The target is an anti-sigma factor antagonist from Mycobacteriales.

Target sequence: MSVAENSTDSFRVDTELQNGAAILTVVGELDLATAPILQDAVDAVRGEATEALVVDLTGVEFLASAGMTVLVQSHQSVPDGVVFSVVATGAATARPLQLVGLDETFPIHASRQDALAATGDARRSDFA

Starting binder sequence: HETRKEKIRRFFEENLKMFLKLLRELLRRLKKAIEKGDGSGTLEDAKHMFKYFIRPIEEYRAV

A model of the two together, with the target as the first chain:
Amino acid sequence: MSVAENSTDSFRVDTELQNGAAILTVVGELDLATAPILQDAVDAVRGEATEALVVDLTGVEFLASAGMTVLVQSHQSVPDGVVFSVVATGAATARPLQLVGLDETFPIHASRQDALAATGDARRSDFA
Amino acid sequence: HETRKEKIRRFFEENLKMFLKLLRELLRRLKKAIEKGDGSGTLEDAKHMFKYFIRPIEEYRAV
């Protein structure tokens, strides 16, 4: 039996730019050791996110408080007109966000497709 | 050029208020579960999350 000690070594943030949307896909454990990595990725892409900044947590195995802090800061940092949202499902991500009330601070969607669709609605400013 | 350890330390120190707010929310939920008797899984959720609040403190001390 072997014990993998380097779960932080398997952490990564992948960036995609798509029609004014910046999509950050996060994989691994999001904790104090790795939260600065996500913060740097947000900082690097924020100026290019003209319509949306989406943080996709579906690949995150555990969301610690330090990761929640980056999400709050990212939400506060987007310019007017840029929609911030999070993709998260299940017990590792969506539930912790709900337990601390952050689902009331920014939209949390079940899929990347849902997050991008909601961005399109917000950008059109349609009355429904 | 900031080292990884310096970045982790600065991040924790700059976000201490948010860390404490999140911990307070978790403790509030734990208190409710204790008062109602744990039959909903809320205590298990809180226990799981305490691990990740304690871990950052240990990581901060190590840097």
């Amino acid at each position: 039996m072997s014990v993998a000690e380097n779960s932080t070594d398997s952490f990564r943030v992948d960036t995609e730019l798509q029609n004014g949307a910046a999509i950050l896909t996060v994989v691994g454990e999001l904790d104090l050791a790795t939260a600065p990595i996500l913060q740097d990725a947000v900082d690097a892409v924020r100026g290019e996110a003209t319509e949306a900044l989406v943080v996709d947590l579906t690949g995150v195995e555990f969301l610690a408080s330090a990761g929640m802090t980056v999400l709050v800061q990212s939400h506060q940092s987007v310019p007017d007109g840029v929609v911030f949202s999070v993709v998260a499902t299940g017990a590792a991500t969506a539930r912790p966000l709900q337990l601390v009330g952050l689902d009331e601070t920014f939209p949390i969607h079940a899929s990347r497709q849902d997050a991008l669709a909601a961005t399109g609605d917000a950008r059109r400013s349609d009355f429904a | 050029h900031e080292t990884r350890k310096e970045k982790i330390r600065r991040f924790f120190e700059e976000n201490l208020k948010m860390f404490l707010k999140l911990l307070r929310e978790l403790l509030r939920r734990l208190k409710k579960a204790i008062e109602k008797g744990d039959g909903s899984g809320t205590l298990e959720d809180a226990k799981h999350m305490f691990k990740y609040f304690i871990r950052p403190i240990e990581e901060y001390r190590a840097v």

Every structure here is predicted, and every verdict on binding is computed from those models rather than measured.

## Candidate 1: position 19

Mutating F to M at position 19, in the binder's first helix, makes predicted affinity far higher. The starting design cannot be placed reliably on the target, whereas M19 rests against target residues S65, A66 and T69. Flexible methionine probably fits this helical surface where a rigid ring cannot. This candidate becomes the template, the best design so far, on which further mutations are made.

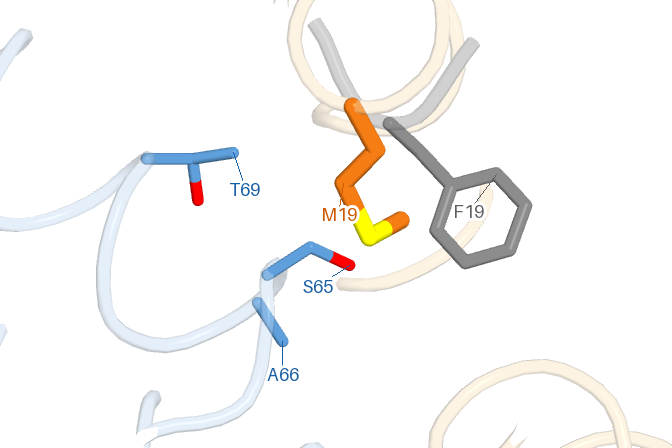
F to M at position 19 beside target S65, A66 and T69, with the old side chain gray, the new one orange and target residues blue. In every panel, a dashed line is a polar contact in that particular model; only those that persist from model to model count as bonds in the text.

## Candidate 2: position 52

Y to E at position 52, in the second helix, ranks far lower. Y52 lies against target F62, L63, A64 and P96 and hydrogen bonds through its backbone to S65. Glutamate touches only target D31 and A64, and binder contacts with T69 and F62 disappear elsewhere. A negative charge likely suits neither this largely nonpolar patch nor the nearby D31.

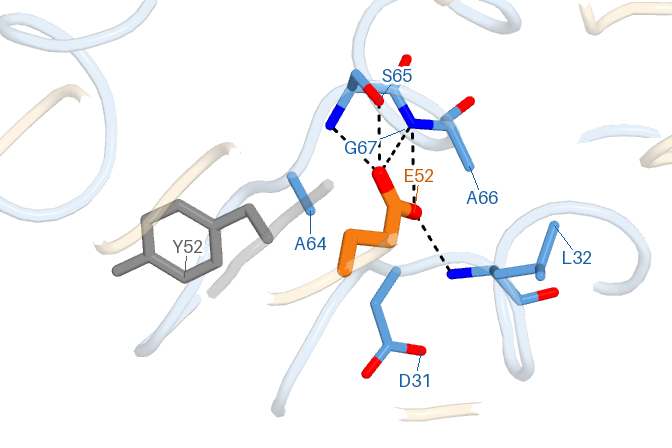
Y to E at position 52 near target D31, A64 and S65, with the old binder laid onto the new pose.

## Candidate 3: position 59

With E to D at position 59, the modelled interaction gets weaker. Although close to the like charge of target D31, E59 packs against D31 and L32 and hydrogen bonds to the backbone of L32 and A33. Aspartate only grazes L32. One methylene shorter, it seems to give up the useful reach while keeping the charge.

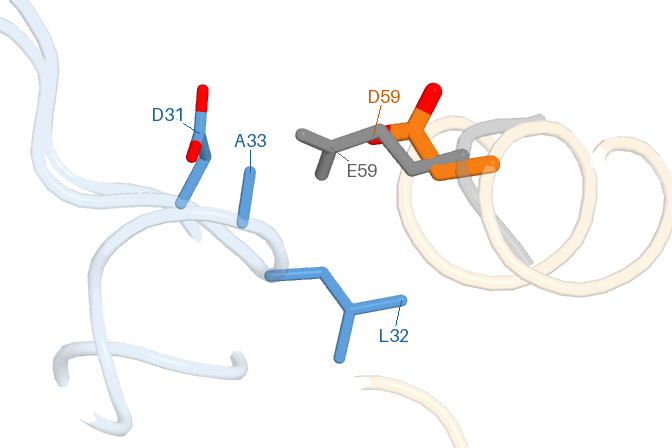
E to D at position 59, with target D31, L32 and A33.

## Candidate 4: position 12

F to Y at position 12 is computed to be strongly unfavorable. Either ring contacts target L32, but the hydrogen bonds from binder N15 to target T69 and from binder Y52 to target S65 are lost. Accommodating the polar hydroxyl may shift the binder enough to disturb distant contacts.

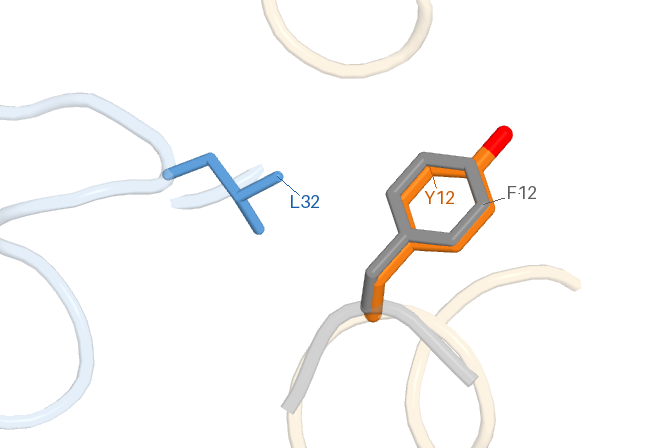
F to Y at position 12, next to target L32.

## Candidate 5: position 51

Predicted affinity is lower for K to F at position 51. Both side chains lean on target F62, so the ring finds no new partner, while binder P56 loses target A64 and A66. The methylene chain of lysine apparently supplies enough nonpolar surface here.

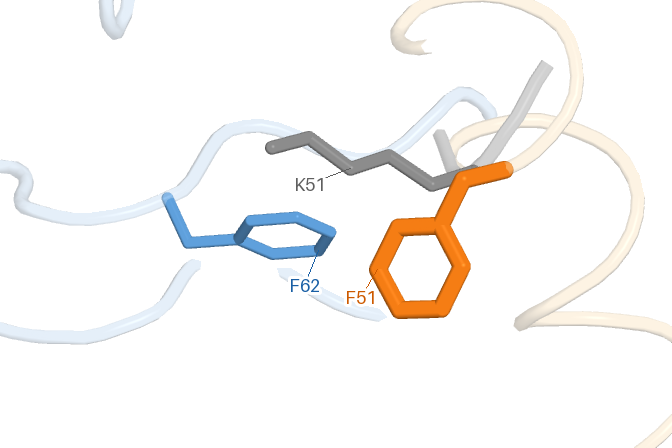
K to F at position 51, next to target F62.

## Candidate 6: position 59

E to I at position 59 ranks higher and enters the template. Isoleucine keeps the packing against target D31 and L32, gives up the hydrogen bonds to the target backbone, and removes the negative charge beside D31. Taken with the aspartate result, this suggests that reaching the loop without repelling it matters more than those bonds.

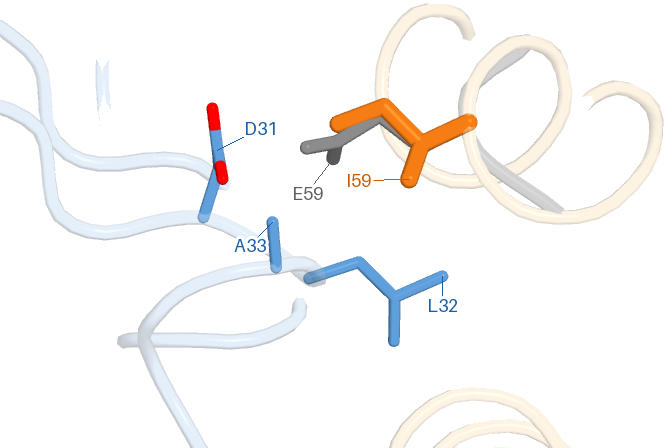
E to I at position 59, with target D31, L32 and A33.

## Candidate 7: position 18

M to L at position 18 leaves predicted affinity essentially unchanged. Both residues cover target T69 and V72, which seem to accept either medium-sized hydrophobic side chain. The template keeps methionine.

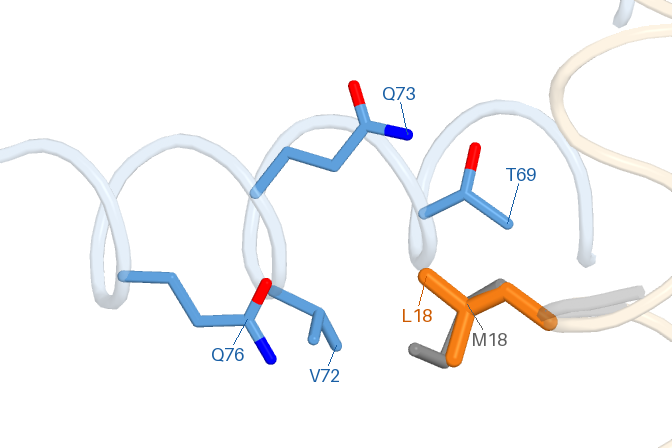
M to L at position 18, with target T69, V72, Q73 and Q76.

## Candidate 8: position 55

The modelled interaction gets much weaker with R to L at position 55. Arginine forms salt bridges with target E29 and D31 while lying against F62. Leucine retains only the F62 contact, and binder P56 loses target A64. Pairing with the acidic loop is probably this position's main contribution.

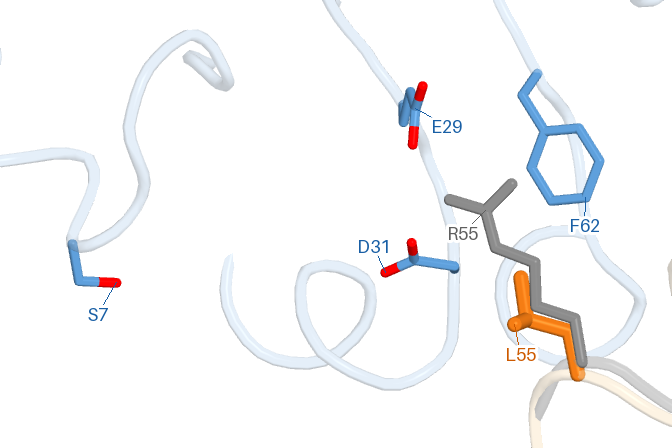
R to L at position 55, with target E29, D31 and F62.

## Candidate 9: position 22

L to S at position 22 ranks far lower. Leucine nestles among target M68, V100 and L102, whereas the serine variant has no dependable predicted placement. A small polar side chain presumably leaves this hydrophobic patch unfilled.

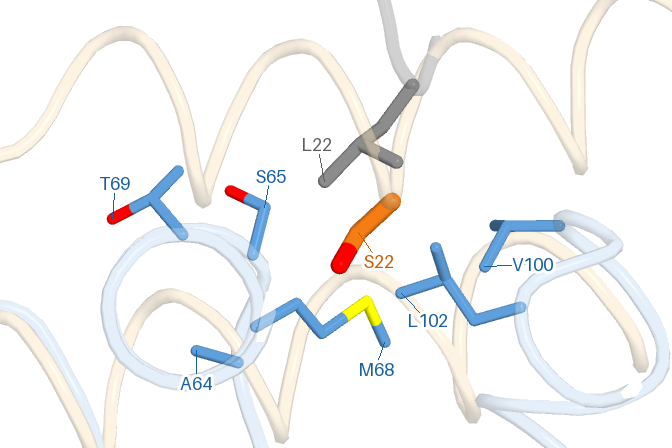
L to S at position 22, laid onto the template's pose, near target M68, V100 and L102.

## Candidate 10: position 12

For F to N at position 12, predicted affinity is far lower. Phenylalanine covers target L32, but with asparagine the complex is too uncertain for contacts to be read. As with tyrosine, added polarity appears poorly tolerated beside this leucine.

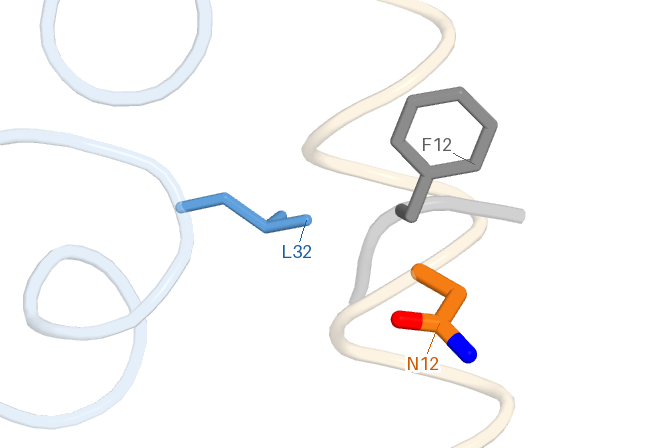
F to N at position 12, laid onto the template's pose, beside target L32.

## Candidate 11: position 52

Y to V at position 52 makes the modelled interaction much stronger and is carried into the template. Tyrosine here touches target F62 and P96; valine contacts F62, A64 and S65 and preserves the backbone-to-backbone hydrogen bond with S65. Binder H48, R55 and I59 also gain contacts with target F62, A64 and A33, respectively. A compact nonpolar residue may let the second helix settle closer, without the charge that glutamate brings.

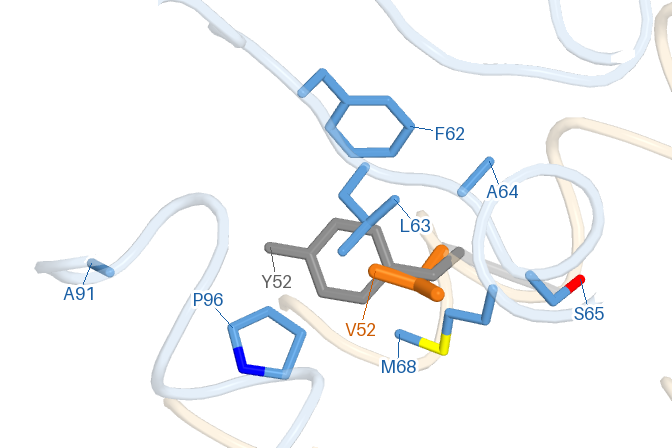
Y to V at position 52, with target F62, A64, S65 and P96.

## Candidate 12: position 7

K to R at position 7 is computed to be neutral. Both residues touch target P36 and form a salt bridge with D40. Arginine adds a hydrogen bond to the P36 backbone with no evident benefit, so the shared positive charge may be what counts. Lysine stays.

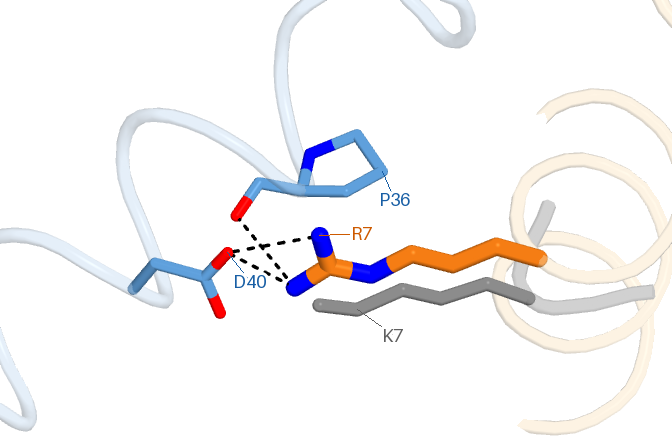
K to R at position 7, with target P36 and D40.

## Candidate 13: position 4

R to P at position 4 ranks about level with the template and is not adopted. Arginine only brushes target A33, and proline makes no lasting contact. Proline often disrupts helices, but it likely costs little this near the start of one.

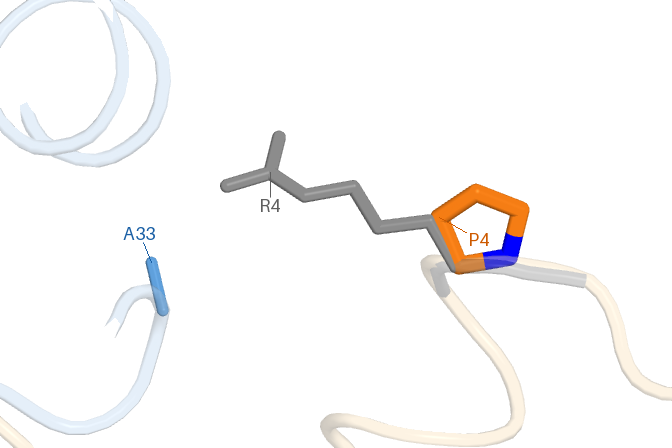
R to P at position 4, near target A33.

## Candidate 14: position 11

F to S at position 11 is computed to be unfavorable. The ring spans target L32, A35, P36 and V70, whereas serine merely skims the surface, and binder M19 loses target S65 and A66. New hydrogen bonds from binder E14 to target Q73 and from binder N15 to target S65 apparently cannot repay the lost nonpolar packing.

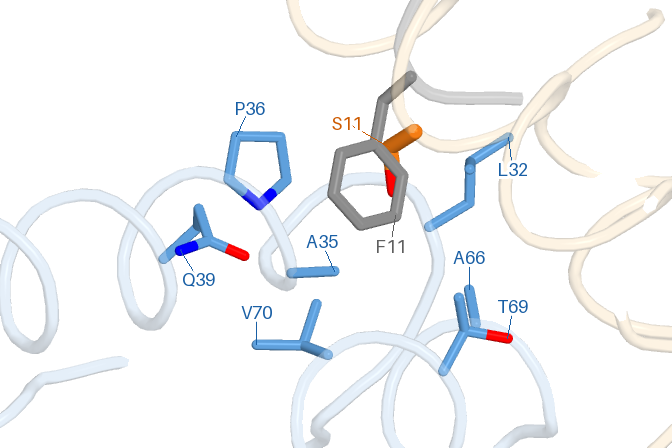
F to S at position 11, with target L32, A35, P36 and V70.

## Candidate 15: position 8

Predicted affinity holds steady with I to V at position 8. Isoleucine reaches target L32 and A33, and the shorter valine only L32, suggesting that this A33 contact is dispensable. The template retains isoleucine.

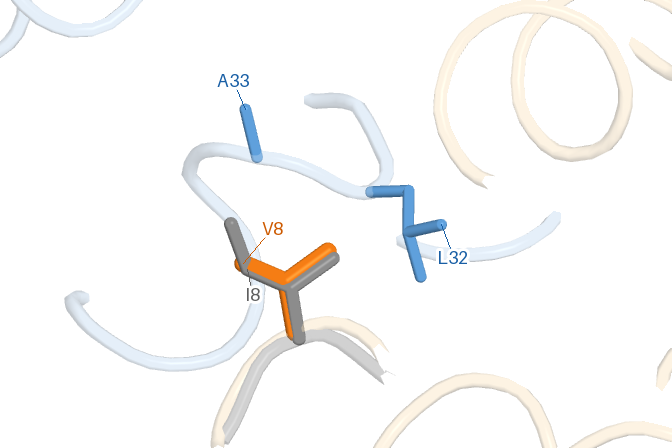
I to V at position 8, with target L32 and A33.

## Candidate 16: position 56

P to L at position 56 ranks far lower. Proline sits against target A64 and A66, and the leucine variant yields no trustworthy binding arrangement. Leucine is generally the better helix former, but there is probably too little room for it against these alanines.

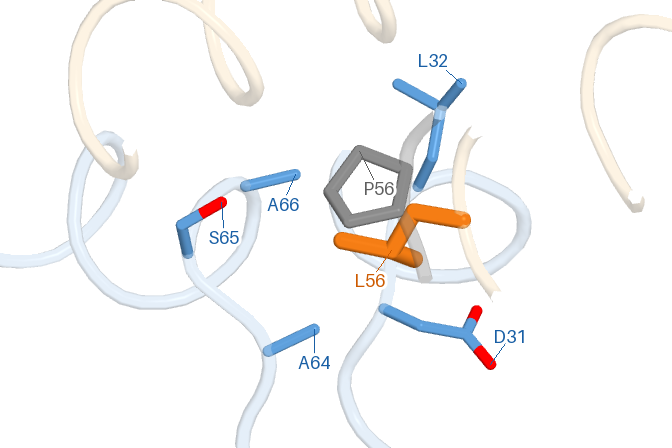
P to L at position 56, laid onto the template's pose, near target A64, S65 and A66.

## Candidate 17: position 49

After M to Y at position 49, the modelled interaction gets weaker. Tyrosine keeps methionine's contacts with target P96 and L99, adds A91 and R95, and hydrogen bonds to the A91 backbone. However, binder H48 and V52 lose target F62, and binder P56 loses target A66. The ring may win local contacts by displacing the rest of the helix.

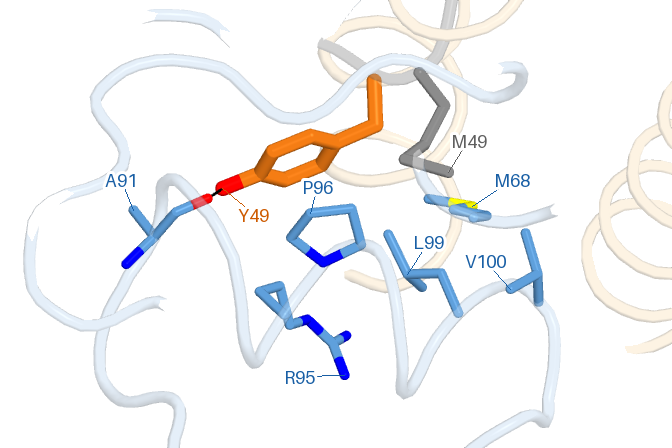
M to Y at position 49, with target A91, R95, P96 and L99.

## Candidate 18: position 12

F to K at position 12 is computed to be highly unfavorable. Lysine still touches target L32, but binder K7 loses its packing against target P36, and binder I8 leaves target L32 and A33. Contacts gained with target Q73, Q98 and V100 do not compensate. All three replacements at position 12 point to a preference for a fully nonpolar side chain.

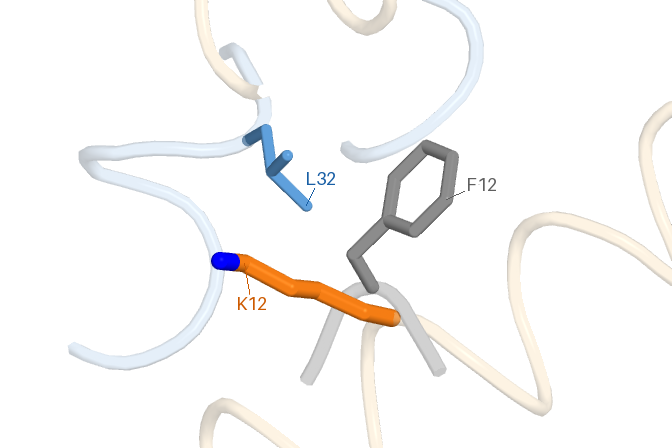
F to K at position 12, next to target L32.

## The final template

The best design overall is candidate 11, which ranks far higher than the start. It carries F to M at position 19, Y to V at position 52 and E to I at position 59.

Final sequence: HETRKEKIRRFFEENLKMMLKLLRELLRRLKKAIEKGDGSGTLEDAKHMFKVFIRPIEIYRAV

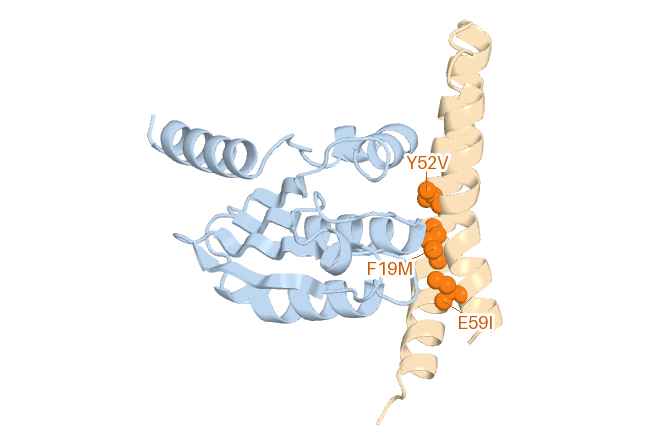
The final complex, with the target pale blue, the binder pale orange and the side chains that differ from the start as orange spheres.

## What this target wants from a binder

The predictions favor a hydrophobic face spread over two helices. On the first, they favor phenylalanines at positions 11 and 12 around target L32, flexible methionine at 19 against target S65 and A66, and leucine at 22 among target M68, V100 and L102. On the second, they favor methionine at 49, compact valine at 52 with its backbone bonded to target S65, proline at 56, and an uncharged side chain at 59 that reaches target D31 and L32.

Complementary charges border this face. Arginine at 55 is preferred opposite target E29 and D31, and either lysine or arginine at 7 serves target D40. The final model also pairs binder R29 with target E104 and binder D45 with target R95, although no candidate tests those pairs. Positions 4, 8 and 18 tolerate the mutations tried.

The predictions disfavor polar residues at 11, 12 and 22, acidic residues at 52 and 59, loss of the charge at 55, aromatic rings at 19, 49, 51 and 52, and the bulk of leucine at 56.